Researcher: The target is a bacterial DUF6998 domain-containing protein: MNIEQMPFIIQELYSIVSVLEASFKGRKFTPHGHLAGSIGEVLASYYYDLELLPCSTKTHAAKTKDNKFVKIKVTQGKSIGISSKPDYLIVIKILPDGSIEEIYNGSGYLAWHNTGKTQRNGQRSISINKLNKLMEDMPINLRIPRVK

The starting minibinder is: MRLIVEARKTEDGKERFAHVEIDGEVYEGPVEVEEEEDALIIYVRLGDRTLSISIRFQDDGYAEVDLRLVRGEEIRELDEAQVPVSNIRVVIE

Predicted starting complex, target first:
Amino acid sequence: MNIEQMPFIIQELYSIVSVLEASFKGRKFTPHGHLAGSIGEVLASYYYDLELLPCSTKTHAAKTKDNKFVKIKVTQGKSIGISSKPDYLIVIKILPDGSIEEIYNGSGYLAWHNTGKTQRNGQRSISINKLNKLMEDMPINLRIPRVK
Amino acid sequence: MRLIVEARKTEDGKERFAHVEIDGEVYEGPVEVEEEEDALIIYVRLGDRTLSISIRFQDDGYAEVDLRLVRGEEIRELDEAQVPVSNIRVVIE
């Protein structure tokens, strides 16, 4: 099964989730944990033409064909935590129909510089609002082209 | 993941002590709790290491939970998961 089929498969998964949630109101079936992260990485690989790195790779989940290394973060909240300085950062929200909304696409160094202080656990926080503001002035050469 | 954090002041009132269960595994020790706008960060002292439990609440009934072990500047990532809020219980007294 190749990457070209992945958006269809993910949309089918989210359709099943929708049916389950409609049938069992109040119970959540939305993918979470490692499943949600994996779904996000696969979708980003499709939309941005990325090669996925081994699961144990530090910092980055994927790279472009010209070796730009990318961290992929999936969020449904108002902020994200990051714990290392990525070369490039893509932050997405997965919508109820299985499609994605791009929140951030660009310099990982810029995002890292605009976080709060490093917490004792090594994490830094940055709000979705701040990420949106950084995107307003993100140079095109720092973005990973969305090819789909 | 199922997460229970119960933190209570010691008899002398000088610190808090936590009982933590993560999927049935029990961790106990002195605890510090830090709040951010949409997150709760809980540090449980386990001898020379500290268990960091970061809970970042979302609007969809889930929270992103991040677990780490900290020893000085050394940080080991243990797990990261989206957890239904119904599976999370935090009591701080």

Modeller: All structures and binding outcomes here are computed, not measured.

Researcher: The first design is E32→K/D38→R. Binder E32 forms a salt bridge with target R120, and D38 hydrogen-bonds to target S79. Is this favourable?

Modeller: No, the prediction is unfavourable, with no reliable bound structure. Both changes put positive charge near basic target residues, so repulsion is plausible. The start remains the reference.

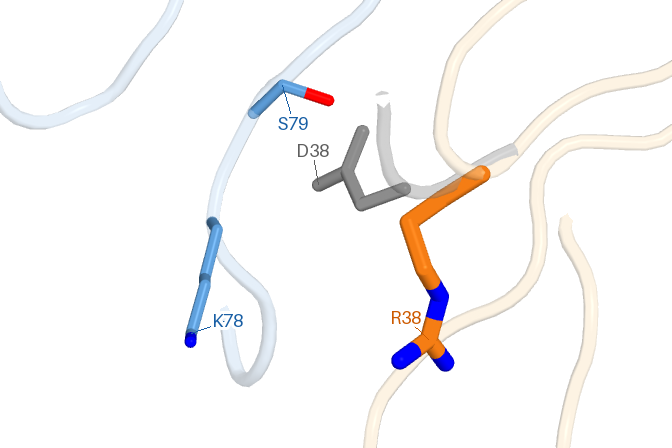
D38→R near target K78 and S79, with the old side chain gray, the new one orange and target residues blue. Each close-up shows one of several predicted models, with close polar atoms joined by dashes; the text goes by what most predictions agree on, which may be fewer bonds.

Researcher: In Q58→N/E77→L, binder loop residue Q58 rests against target Q76 and G77, while E77 grazes target S83. True or false: this binds less well than the reference.

Modeller: True, as predicted, and its placement is uncertain. The shorter asparagine may not reach the target, but either change could be responsible.

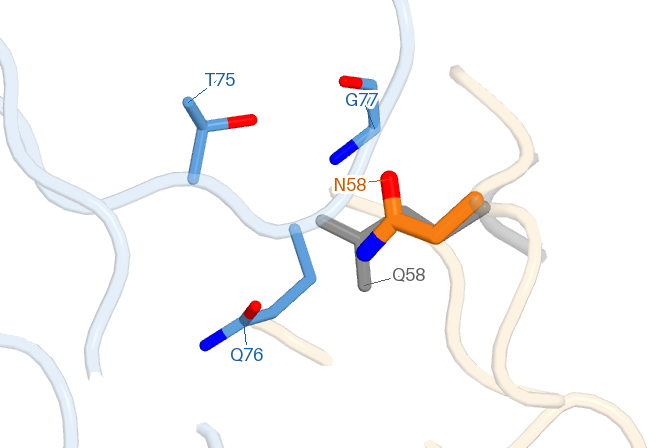
Q58→N near target T75, Q76 and G77.

Researcher: Does D60→N/A81→V improve binding? Binder D60, in a loop, lies against target Q76; A81, on the seventh strand, only brushes target G33.

Modeller: Yes, predicted binding improves greatly. N60 keeps the Q76 contact, and V81 fits against target G33 and H34. Binder D59 gains a backbone hydrogen bond with Q76, though binder Q82 loses one to target H32. Valine probably fills space that alanine leaves empty, but the credit is shared. This becomes the reference.

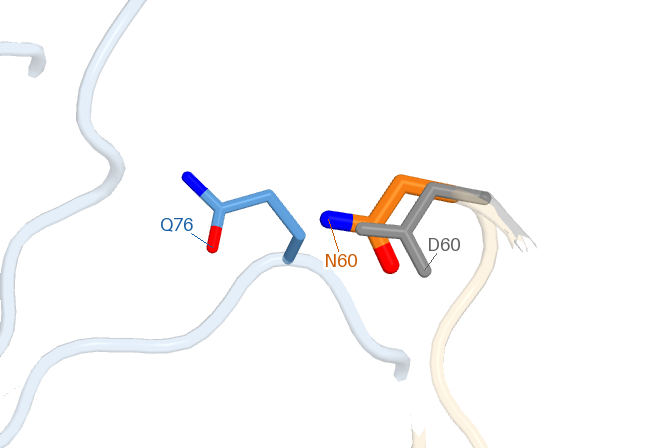
D60→N beside target Q76.

Researcher: E32→Y/S52→Y replaces the binder's bridge to target R120 and its fifth-strand serine bonded to target N121. Which way does binding move?

Modeller: Sharply downward in the prediction, with no dependable complex. Tyrosine lacks glutamate's charge and may be too bulky for the serine's place.

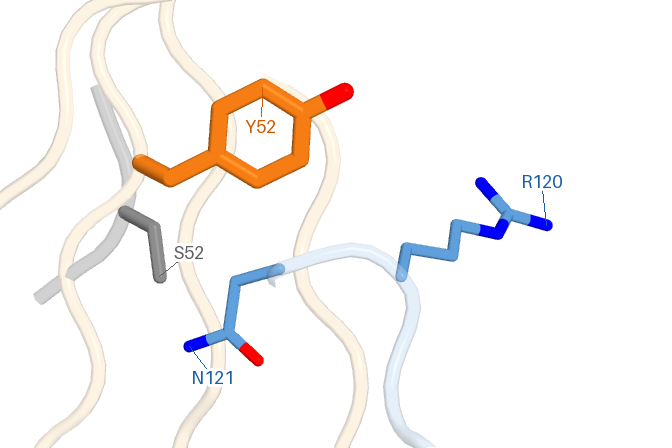
S52→Y near target R120 and N121.

Researcher: What happens with R56→Y/D66→M? Binder R56, on the fifth strand, hydrogen-bonds to target S79 and S125 and contacts I80; D66 skims target Q123.

Modeller: Predicted binding deteriorates. Y56 keeps I80 and S125, and both new residues touch target G81, but S79 loses its bonds to binder positions 56 and 38. Extra packing apparently fails to replace that polar network.

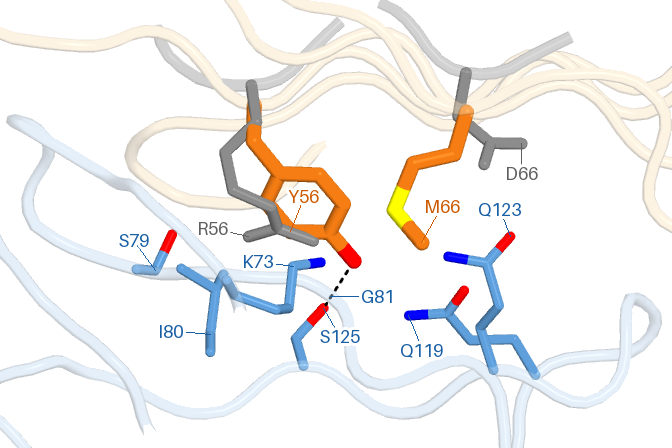
R56→Y/D66→M among target residues including S79, I80, G81, Q123 and S125.

Researcher: Tell me if D38→N/E64→Y compromises binding. Binder loop residue D38 bonds to target S79, and sixth-strand E64 pairs with target K73.

Modeller: Yes, severely in the model, which cannot place the binder with confidence. Two negative charges disappear near target lysines, and tyrosine cannot form the salt bridge.

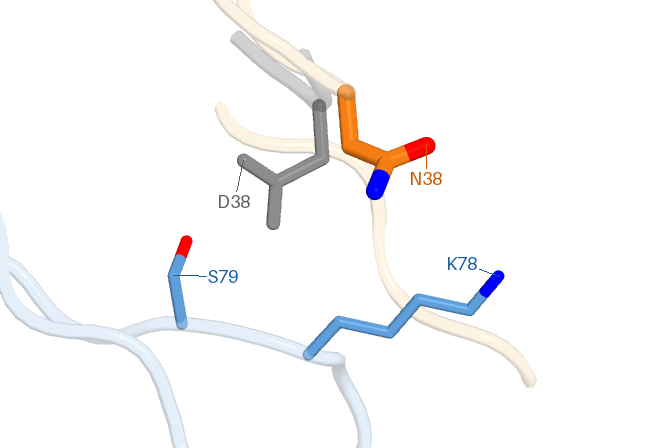
D38→N near target K78 and S79.

Researcher: Is V70→A/E77→L favourable? Binder V70, on the sixth strand, leans on target N121, and E77 is at the margin by target S83.

Modeller: No, it is predicted to be unfavourable. Neither new residue holds a steady contact, and binder S52, S54 and R68 lose hydrogen bonds to N121. Valine may help seat that residue, although E77→L appears in both this and an earlier weaker design.

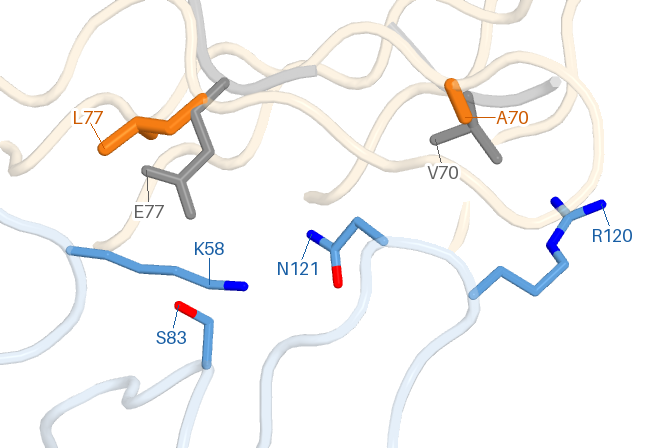
V70→A/E77→L near target K58, S83, R120 and N121.

Researcher: In F57→M/P84→R, binder F57 scarcely reaches target G77, and P84 sits against target H32. True or false: this binds less well than the reference.

Modeller: True, by prediction. M57 stays peripheral, R84 loses the H32 contact, and binder E36, D38 and S54 each lose a hydrogen bond. That spread suggests a shift in how the binder sits.

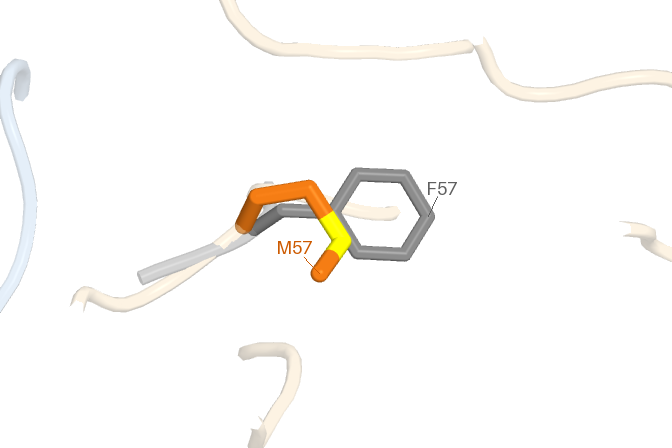
F57→M, with no target residue close enough to draw.

Researcher: Does S54→A/D59→G improve binding? Binder S54 hydrogen-bonds to target N121 and Q123; D59 touches target K78 and bonds backbone to backbone with Q76.

Modeller: No, predicted binding is much worse, and no convincing arrangement emerges. Alanine lacks the hydroxyl, while glycine removes a charge and may loosen the binder's loop.

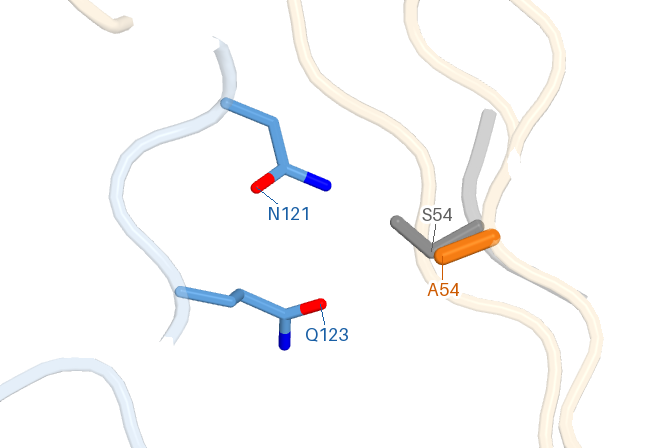
S54→A near target N121 and Q123.

Researcher: Which direction does Y62→F/Q82→V take? Binder Y62, on the sixth strand, covers target K28, T30 and H32. Q82, on the seventh, touches H32 and shares a backbone bond with target G33.

Modeller: Upward: computed binding improves, making this the reference. Both residues keep those contacts, and binder Q58 loses a bond to target Q76, so contacts don't explain the gain. Less polar side chains may be cheaper to bury, and valine suits strands.

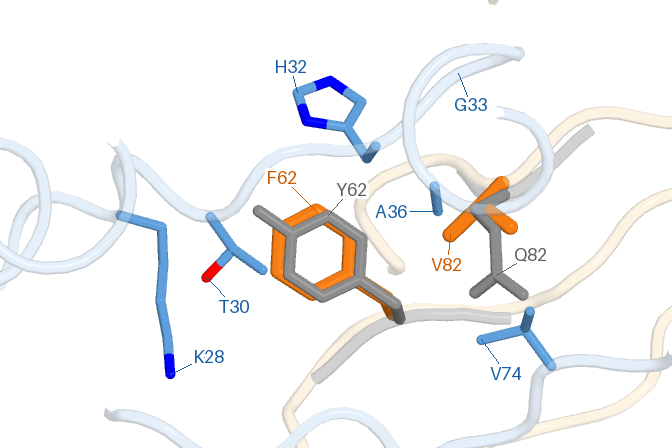
Y62→F/Q82→V near target residues including K28, T30, H32 and G33.

Researcher: What happens with R56→E/D79→Q? Binder R56 bonds to target S79 and S125, and seventh-strand D79 to target H34.

Modeller: Predicted binding falls steeply, leaving no trustworthy pose. Glutamate cannot donate arginine's hydrogen bonds and may repel the binder's nearby acids; glutamine may also suit H34 less well.

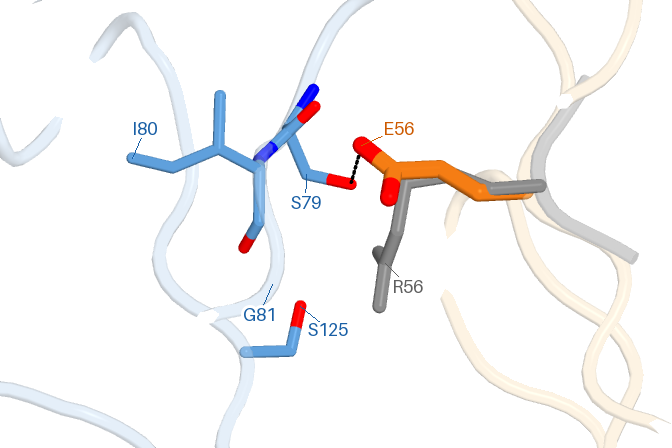
R56→E near target S79, I80, G81 and S125.

Researcher: Tell me if I41→F/R68→K compromises binding. Binder I41, on the fourth strand, contacts target Q119. R68, on the sixth, bonds to target S83 and the N121 backbone and touches Q123.

Modeller: It doesn't; predicted binding strengthens, and this becomes the reference. K68 keeps both bonds but leaves Q123, which F41 now covers along with Q119. Binder Y43 gains a bond to Q119, and E34 a salt bridge with target K117. The ring and slimmer lysine may fit this target loop better together.

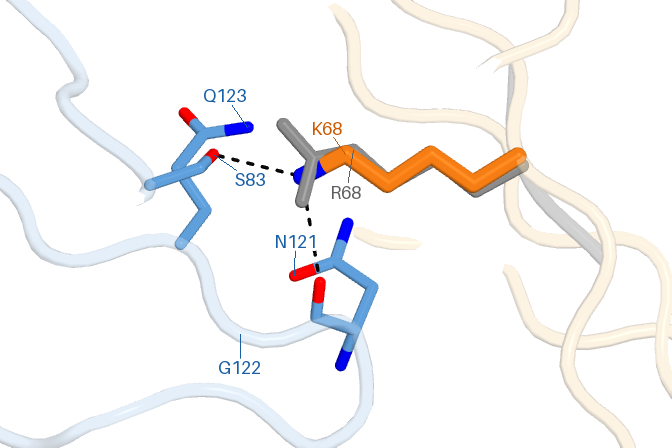
R68→K near target S83, N121, G122 and Q123.

Researcher: Is E36→G/Y43→E favourable? Binder E36 bonds to target Q119 and S125. Y43 bonds to Q119 and the target R120 backbone, lying along R120 and N121.

Modeller: No, the prediction is very unfavourable, and the binding position is unresolved. Glycine offers no side-chain bonds, and glutamate probably cannot replace tyrosine's broad ring.

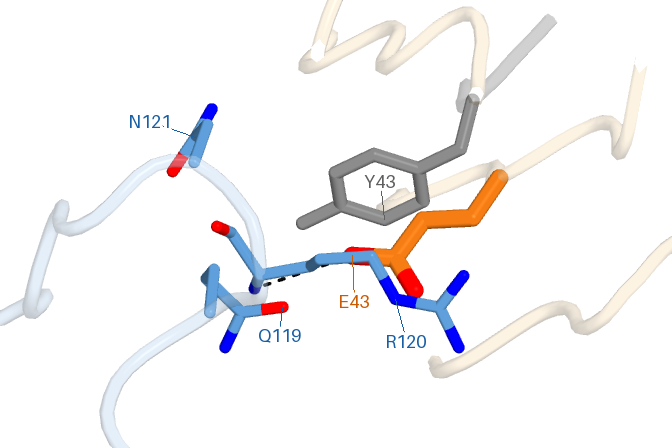
Y43→E near target Q119, R120 and N121.

Researcher: In R56→M/I75→T, binder R56 now bonds to target S79, Q123 and S125, and seventh-strand I75 touches target N121. True or false: this binds less well than the reference.

Modeller: True, far less well in the model. M56 only touches Q123, T75 has no lasting contact, and binder E36 loses its bonds to target Q119 and S125. Arginine may organise this polar cluster, though losing isoleucine could matter too.

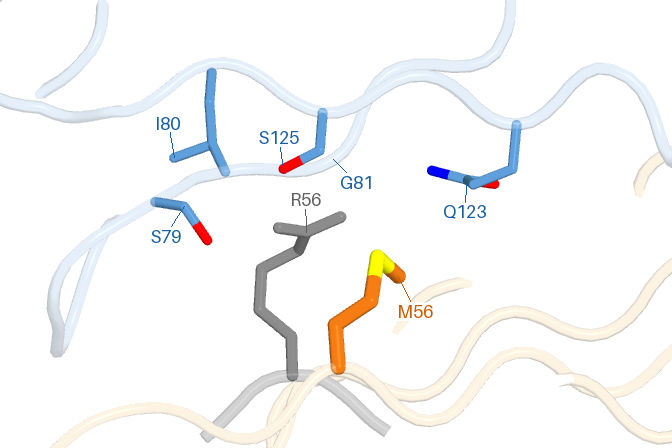
R56→M near target S79, I80, G81, Q123 and S125.

Researcher: Does F41→H/K68→T improve binding? Binder F41 covers target Q119 and Q123, while K68 bonds to target S83 and the N121 backbone.

Modeller: No, predicted binding is much worse. H41 bonds to Q119 but leaves Q123. T68 still touches N121 yet seems too short for either bond, and binder Y43 loses its bonds to target Q119 and R120.

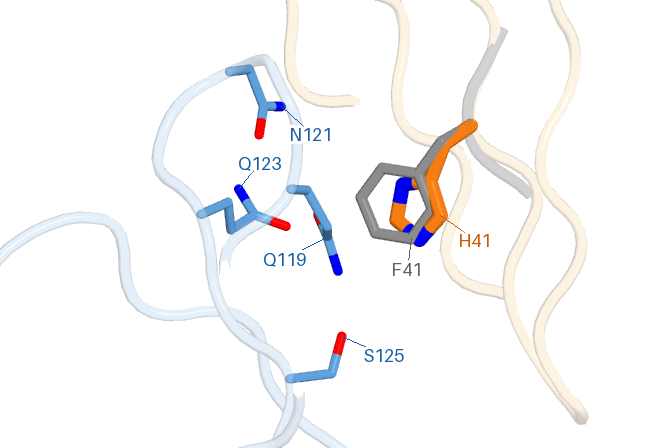
F41→H near target Q119, N121, Q123 and S125.

Researcher: Which design is best overall?

Modeller: The one carrying I41→F/D60→N/Y62→F/R68→K/A81→V/Q82→V, with a confidently modelled interface and far better predicted binding than the start: MRLIVEARKTEDGKERFAHVEIDGEVYEGPVEVEEEEDALFIYVRLGDRTLSISIRFQDNGFAEVDLKLVRGEEIRELDEVVVPVSNIRVVIE

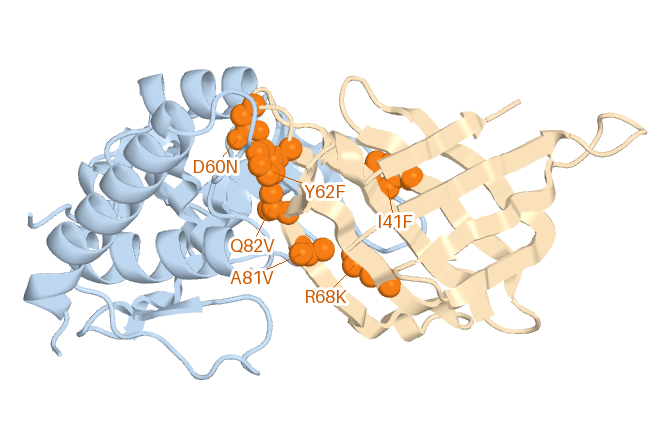
The final complex, with the target pale blue, the binder pale orange and changed side chains as orange spheres.

Researcher: What does this target want from a binder?

Modeller: Changes come in pairs, so individual roles are inferred. The predictions favour acids at binder 32, 34, 59 and 64, facing target R120, K117, K78 and K73. They favour E36, D38 and R56 bonding around target S79 and S125.

Along target Q119 to Q123, they favour aromatic rings at binder 41 and 43, small hydroxyls at 52 and 54, a long donor such as lysine at 68, and branched hydrophobic residues at 70 and 75. Around target H32 to H34, they favour nonpolar F62, V81 and V82 beside hydrogen-bonding D79.

They argue against removing or reversing those acidic charges, replacing R56, and shortening the side chains around target N121.